The target is a DUF4280 domain-containing protein from Bacillales.

Target sequence: MMLALLQVLAMGLFSPEYSYVVRGATLKCSQGTDPGILNLPWCHGVYSLDKPVMNVADHVPGVNIGCFGFCKAAGGDVCVPQTFSKWTDGKHDVLIDNEHALLSRSQLVCNRSGIITIEKDGQD

Starting nanobody, numbered sequentially along the chain: QVQLVETGGGSVQAGDSLTLSCAASERILSNSVIGWYRQVPGKEREPVAALQIVYDSTNYADSVEGRFTISRDNAKNTMYLRMSSLKPEDTAVYYCAAYQFSPRYGLTKYWGQGTQVTVSS

Predicted starting complex, target first:
């Protein structure tokens, strides 16, 4: 019991507030029926354990941002991401390909009223 | 401008299979979402299947999951909907559509003319 409690406390004390995001991260849209996948066809040249690290400019529909199934805000129509702005809250002091590094805390707005968040950072 | 033409509709018995085709007049851009929709008279057109070109990933409406399969052939600029285990409630006019984003025109959608599928008991 004491060892298990210590392990829980240690995990909580050392859990980062955010992590860097790599290609293959799992995304969630507040209006979507299914998770999406974050893709990067042309890597920026920065890697974490052989996985390419993303930046806040990686928000292009159909290139970086995949479909979330069907969209509740569109009356159940097919999800067509309309993600025209950069991800928010990137790492301000780390640039990858001249853009702030993407973090697990970052959010992306879809003009169909969806908020896209990073559910898994892809590093596992 | 992309034009879409559906073929392969017809009348079949419950439990049969049918494959619909959707030929595009020009190459569909890699950042597109392609879908199949259906419309029963007196109801709104509803999506049944979607394919995101970049990932070659698919999504299906709950009513057709496990029975319908969307696919494509890039060499022929053609999308397919393979419908198996057809039920009378699948009777509808089926449409294909392409949704494309471009920086110049924004989100553009193109519809086919529709093809009738009738499933008898």
């Amino acid at each position: 019991m004491m060892l298990a409690l210590l392990q829980v406390l240690a995990m909580g004390l050392f859990s980062p507030e955010y992590s860097y995001v790599v290609r293959g991260a799992t995304l969630k849209c507040s209006q979507g029926t299914d998770p999406g996948i974050l893709n990067l066809p042309w890597c920026h040249g920065v890697y974490s354990l052989d996985k390419p690290v993303m930046n806040v400019a990686d928000h292009v529909p159909g290139v970086n941002i995949g479909c979330f199934g069907f969209c509740k805000a569109a009356g159940g129509d097919v999800c067509v991401p309309q993600t025209f702005s950069k991800w928010t809250d990137g790492k301000h002091d780390v640039l990858i390909d001249n853009e702030h590094a993407l973090l697990s805390r970052s959010q992306l707005v879809c003009n169909r009223s969806g908020i896209i968040t990073i559910e898994k950072d892809g590093q596992d | 401008q992309v034009q879409l033409v559906e073929t392969g509709g017809g009348s079949v018995q419950a439990g049969d299979s049918l494959t619909l085709s959707c030929a595009a007049s020009e190459r569909i851009l890699s950042n597109s979402v392609i879908g199949w929709y259906r419309q029963v008279p007196g109801k709104e057109r509803e999506p049944v299947a979607a394919l995101q070109i970049v990932y070659d990933s698919t999504n299906y409406a709950d009513s057709v999951e496990g029975r319908f399969t969307i696919s494509r052939d890039n060499a022929k600029n053609t999308m397919y909907l393979r419908m198996s285990s057809l039920k009378p409630e699948d009777t509808a006019v089926y449409y294909c559509a392409a949704y494309q984003f471009s920086p110049r025109y924004g989100l553009t959608k193109y519809w086919g003319q529709g093809t009738q599928v009738t499933v008898s008991s």

All structures and outcomes here come from computational prediction, and none has been tested experimentally.

## Position 99

The starting binder has no reliable pose, so its Tyr99, in CDR3, has no known partner. What does Tyr99His do? The variant ranks better and becomes the running best. His99 rests against the target's Val80, and perhaps the smaller ring fits there more easily.

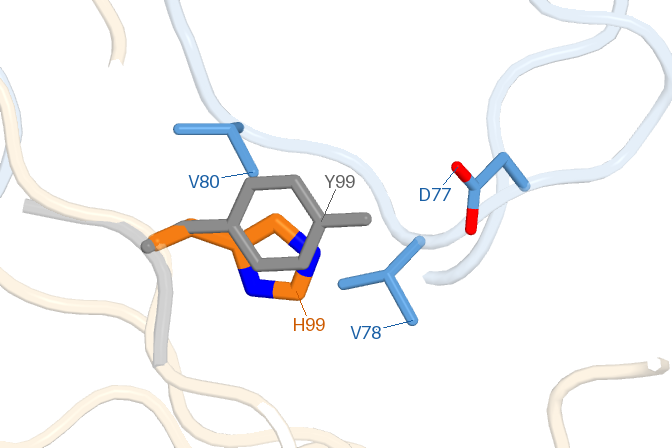
Tyr99His beside target Asp77, Val78 and Val80, with the old side chain gray, the new one orange and target residues blue. In every panel, a dashed line is a polar contact in that particular model; only those that persist from model to model count as bonds in the text.

## Position 52

In CDR2, Gln52 hydrogen-bonds to the target backbone at Ile65 and Cys67 and touches Gly66 and Cys67. How does the shorter, charged side chain of Gln52Asp fare? The ranking barely moves, and the swap is set aside. Asp52 holds only Cys67, though new packing by binder Val33 may offset the losses.

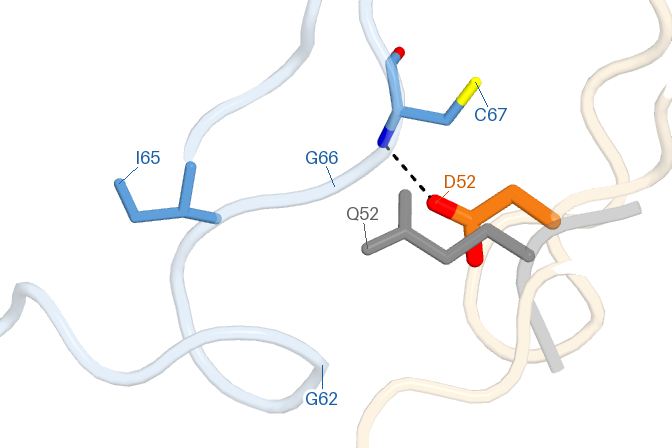
Gln52Asp beside target Ile65, Gly66 and Cys67.

## Position 31

Asn31, in CDR1, lies against the target's Gly62. What follows from Asn31Phe? The calculation strongly disfavors it, and Asn31 stays. No dependable pose emerges, possibly because a bulky ring lacks room so near the target's backbone.

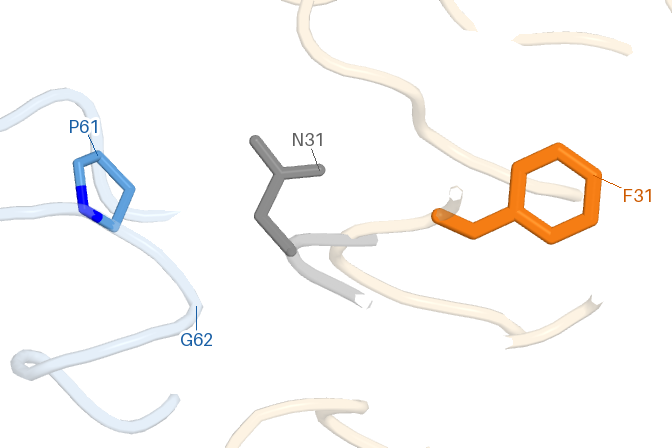
Asn31Phe overlaid on the earlier design's pose, near target Pro61 and Gly62.

## Position 101

Phe101, in CDR3, touches the target's Phe84. Does the hydroxyl added by Phe101Tyr matter? The variant is predicted to bind more tightly and becomes the running best. Tyr101 sits against Pro61, Val80 and Pro81 and hydrogen-bonds to the Pro81 backbone, which may help settle the loop at this stage.

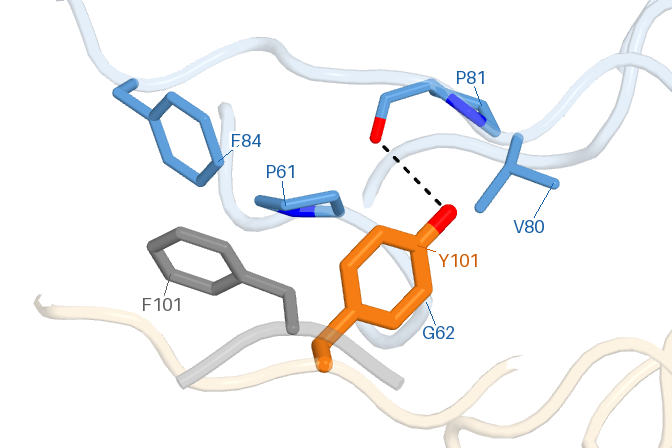
Phe101Tyr among target Pro61, Val80, Pro81 and Phe84.

## Positions 52, 55 and 57

In CDR2, Gln52 still contacts target residues Ile65 to Cys67, and Ser57 has no steady partner. Tyr55 touches Asn39, Ile65 and Gly66 and hydrogen-bonds to the backbone from Val63 to Ile65. What comes of Gln52Asp/Tyr55His/Ser57Thr?

The trio ranks better, and all three swaps carry forward. Asp52 holds Cys67, while Thr57 makes no lasting contact. His55 keeps the old packing partners, adds Ile37 and bonds to the backbone of Ile37 and Asn64. Gln52Asp alone changed little, so the gain probably involves the other swaps, but none can take individual credit.

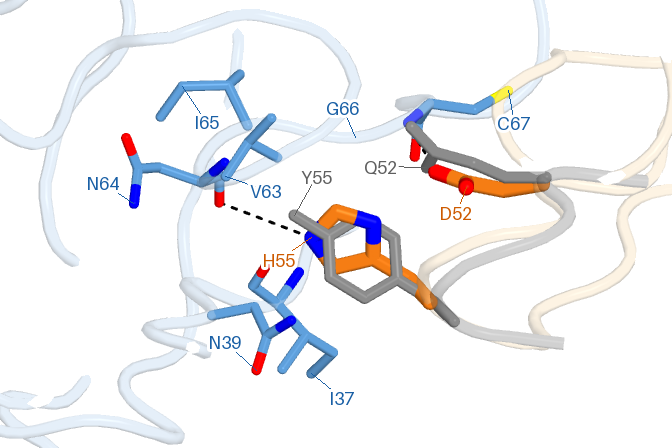
Tyr55His and Gln52Asp near target Ile37, Asn39, Asn64, Ile65 and Cys67.

## Position 54

Val54, in CDR2, touches the target's Gly62. How does the larger side chain of Val54Tyr do? The variant is predicted to bind much more tightly and takes over as the running best. Tyr54 covers Pro41 and Val63, plausibly burying nonpolar surface that valine could not reach. Binder His55 also shifts its backbone hydrogen bonding to Val63.

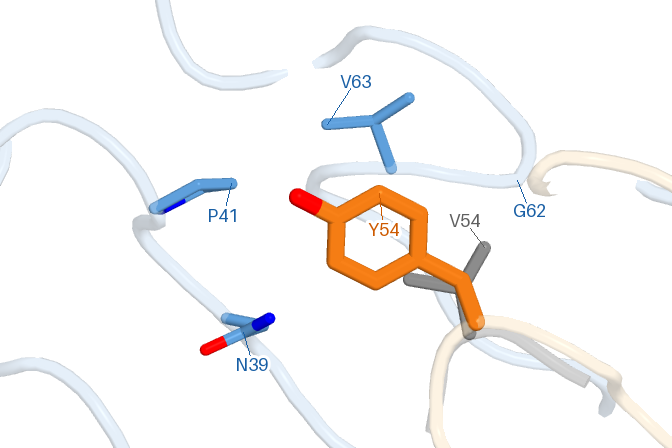
Val54Tyr beside target Pro41, Gly62 and Val63.

## Leucine at 101

Tyr101 touches the target's Pro61, Val80 and Pro81 and bonds to the Pro81 backbone. What happens when Tyr101Leu removes the ring and hydroxyl? The swap is predicted to be harmless but brings no gain, so Tyr101 stays. Leu101 meets Pro61, Val80, Gln82 and Phe84. The hydrogen bond appears dispensable in this design.

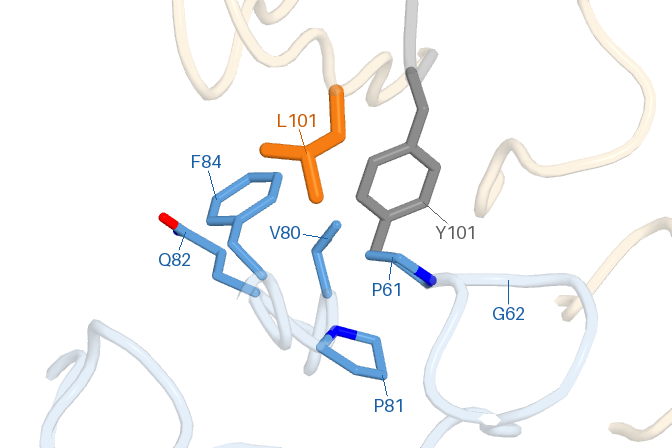
Tyr101Leu among target Pro61, Val80, Pro81, Gln82 and Phe84.

## Glycine at 52

Asp52 lies against the target's Cys67 and hydrogen-bonds to its backbone. Does Asp52Gly, which removes the side chain, make a difference? It ranks far worse and is dropped. Gly52 has no steady contact, and binder Asn31, Tyr54 and His55 each lose one. Asp52 may therefore help position its neighbors, and glycine's flexibility could loosen the loop further.

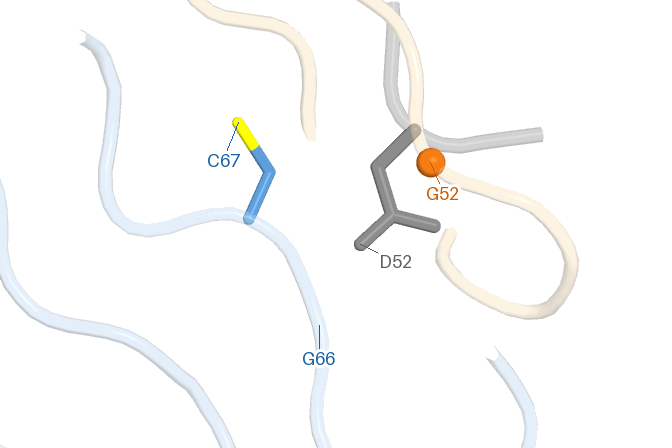
Asp52Gly beside target Gly66 and Cys67.

## Alanine at 101

Tyr101Ala leaves just a methyl group where tyrosine reaches the target's Pro61, Val80 and Pro81. How does the design respond? The calculation is essentially indifferent, and the running best stands. Ala101 touches only Phe84, while binder Pro103 picks up Phe84 and Val33 meets Val78. Despite the earlier gain here, the interface now seems to depend little on this side chain.

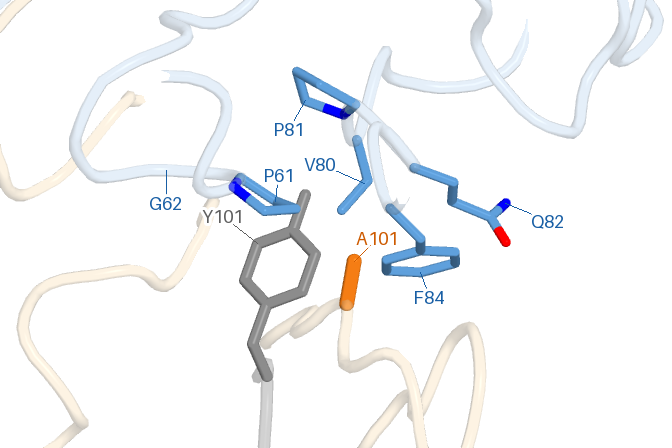
Tyr101Ala near target Pro61, Val80, Pro81 and Phe84.

## Leucine at 54

Tyr54 covers the target's Pro41 and Val63. With Tyr54Leu, can an aliphatic side chain do the same job? The two rank about equally, and Tyr54 is retained. Leu54 keeps Val63 without reaching Pro41, suggesting that nonpolar contact with Val63 counts for more than an aromatic ring.

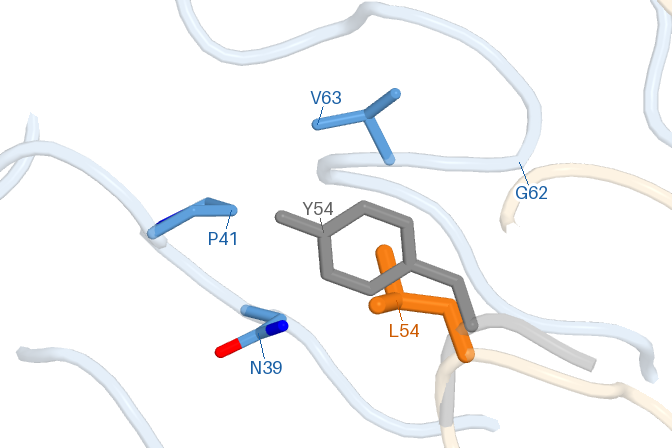
Tyr54Leu beside target Pro41 and Val63.

## Asparagine at 54

Tyr54Asn offers that same Pro41 and Val63 patch a polar side chain roughly the size of leucine. What is the effect? The variant is predicted to bind more weakly and is not kept. Asn54 hydrogen-bonds to the backbone of Gly62 and Val63, while binder His55 leaves Val63 for other backbone partners. The new bonds apparently cannot replace the lost nonpolar packing.

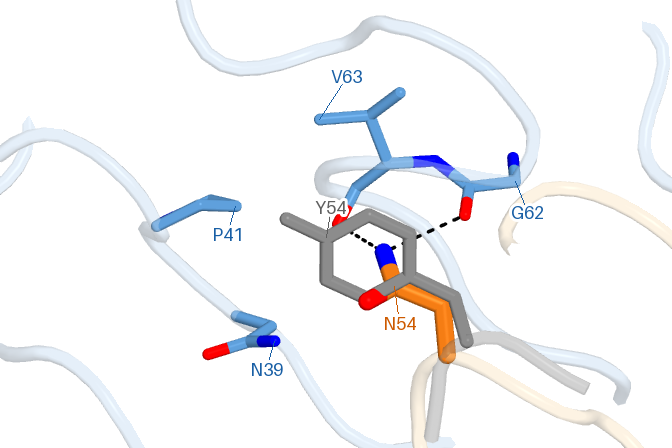
Tyr54Asn beside target Pro41, Gly62 and Val63.

## Position 109

Lys109, in CDR3, forms a salt bridge with the target's Asp77. Where does Lys109Pro leave the design? The swap is predicted to be harmful, so Lys109 remains. Pro109 makes no steady contact, and the binder's framework Tyr37 also loses its hydrogen bond to Asp77. Losing both interactions is a likely cause, though proline may also distort the loop.

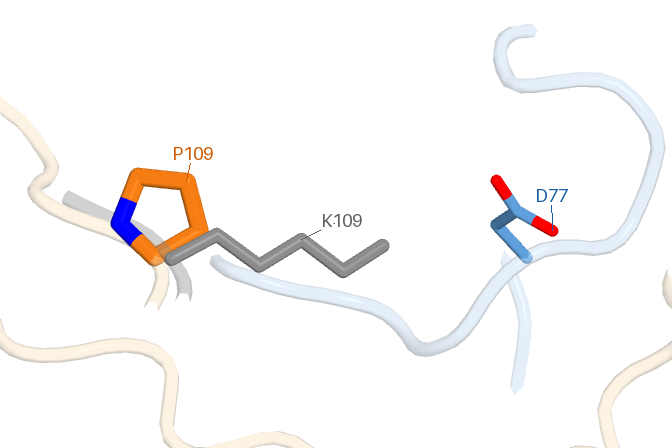
Lys109Pro near target Asp77.

## Glutamine at 52

Asp52 touches the target's Cys67 and bonds to its backbone. What happens if Asp52Gln restores the original residue? The variant ranks worse, and Asp52 stays. Gln52 makes the same contacts, so these do not explain the difference. The two residues were level earlier, which suggests that the preference depends on the swaps made since.

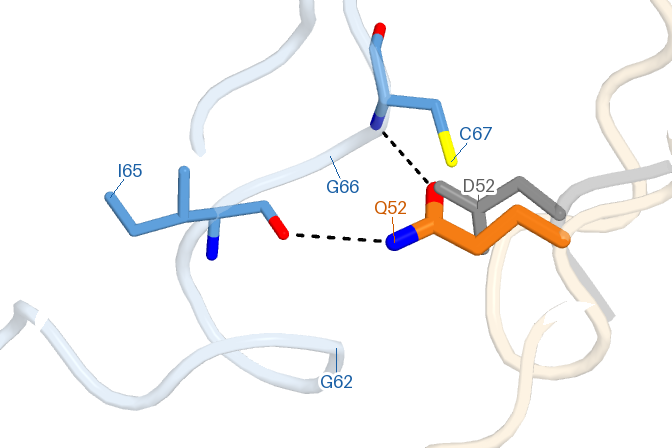
Asp52Gln beside target Gly66 and Cys67.

## Positions 50, 101 and 107

Ala50, in CDR2, touches the target's Val78. In CDR3, Tyr101 meets Pro61, Val80 and Pro81, and Leu107 meets Val80 and Gln82. How does Ala50Met/Tyr101Ser/Leu107Tyr fare?

It is heavily disfavored by the calculation and goes no further. Met50 still touches Val78, Ser101 meets Pro61 and Phe84 and bonds to the Pro81 backbone, and Tyr107 trades Gln82 for Arg112. Binder His55 loses its packing on Asn39 and Val63. Since position 101 tolerates alanine, the added bulk at 50 or 107 may be shifting the binder, but no variant isolates either swap.

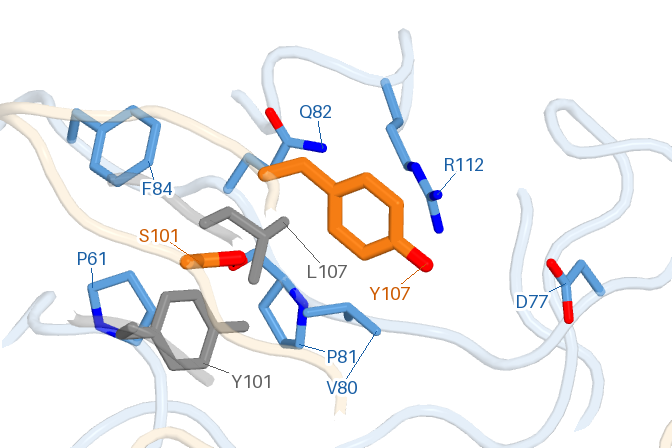
Tyr101Ser and Leu107Tyr near target Pro61, Val80, Pro81, Gln82, Phe84 and Arg112.

## Positions 52, 54 and 101

Asp52 holds the target's Cys67, Tyr54 covers Pro41 and Val63, and Tyr101 meets Pro61, Val80 and Pro81. What does Asp52Ser/Tyr54Trp/Tyr101Asp bring?

Predicted binding is much weaker, and the running best is unchanged. Trp54 spans Pro41, Gly62 and Val63, but Ser52 only grazes Gly66 and Cys67, and Asp101 merely brushes Pro81, Gln82 and Phe84. Losing the Cys67 bond echoes the glycine result, although any of the three swaps could contribute.

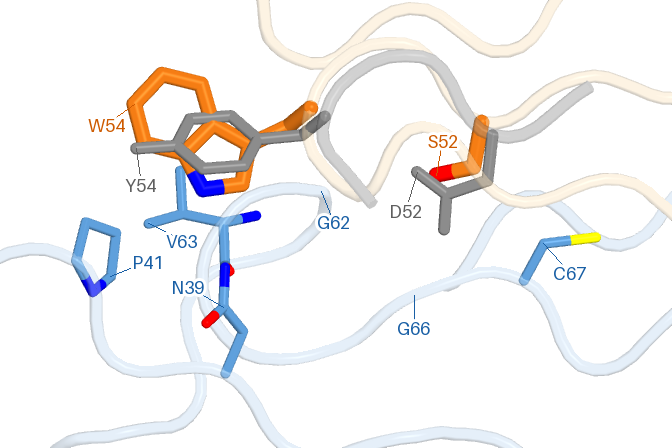
Tyr54Trp and Asp52Ser near target Pro41, Gly62, Val63, Gly66 and Cys67.

## Position 55

His55 touches the target's Asn39 and Val63 and hydrogen-bonds to the Val63 backbone. How does a nonpolar replacement, His55Val, perform? It ranks far worse and is discarded. Val55 retains only Asn39. This spot probably calls for a side chain with the reach and polarity to engage the target's backbone, which valine lacks.

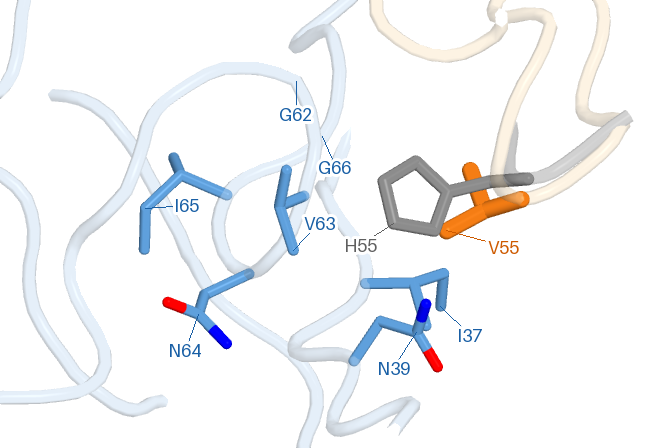
His55Val beside target Asn39, Val63 and Asn64.

## Positions 52, 55 and 101

Asp52, His55 and Tyr101 hydrogen-bond to the target backbone at Cys67, Val63 and Pro81, respectively. What results from Asp52Asn/His55Ile/Tyr101Phe?

The combination is predicted to be very harmful and is not adopted. No reliable pose remains from which to read contacts. Ile55 is a suspect, since it resembles valine, but the three effects cannot be separated.

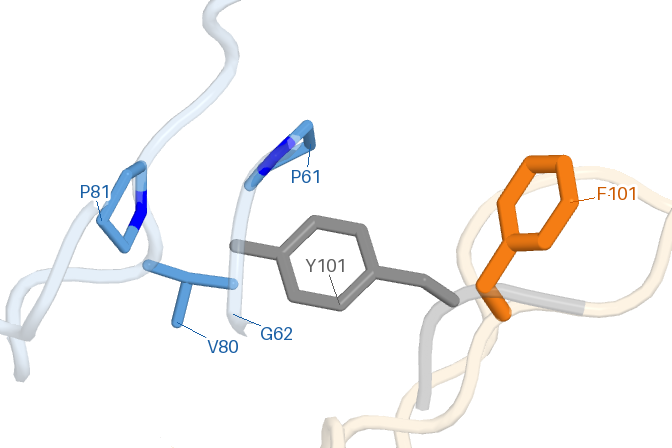
Tyr101Phe overlaid on the earlier design's pose, near target Pro61, Val80 and Pro81.

## What the target wants

The overall best carries Gln52Asp/Val54Tyr/Tyr55His/Ser57Thr/Tyr99His/Phe101Tyr. It ranks far better than the start and has a confidently predicted interface.

Final sequence: QVQLVETGGGSVQAGDSLTLSCAASERILSNSVIGWYRQVPGKEREPVAALDIYHDTTNYADSVEGRFTISRDNAKNTMYLRMSSLKPEDTAVYYCAAHQYSPRYGLTKYWGQGTQVTVSS

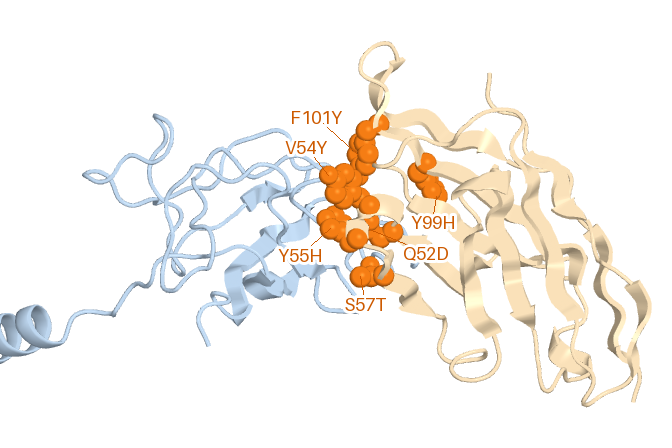
The final complex, with the target pale blue, the binder pale orange and side chains that differ from the start as orange spheres.

The predictions favor a binder whose CDR2 grips the target's loop from Gly62 to Cys67. They prefer aspartate at 52 to bond with the Cys67 backbone, a sizable hydrophobic residue such as tyrosine or leucine at 54 to cover Val63, and a polar ring such as histidine at 55.

A second patch centers on the target's Asp77, Val78 and Val80. Here the calculation favors histidine at binder position 99 and lysine at 109 to pair with Asp77. Binder Tyr37, Pro47, Ala50 and Leu107 also line this patch, though none was tested alone. Position 101 is forgiving once CDR2 is established, accepting tyrosine, leucine or alanine.

The predictions argue against phenylalanine at 31, glycine or a return to glutamine at 52, asparagine at 54, valine at 55 and proline at 109. Extra bulk at 50 and 107 also deserves caution, although that evidence comes only from a combined variant.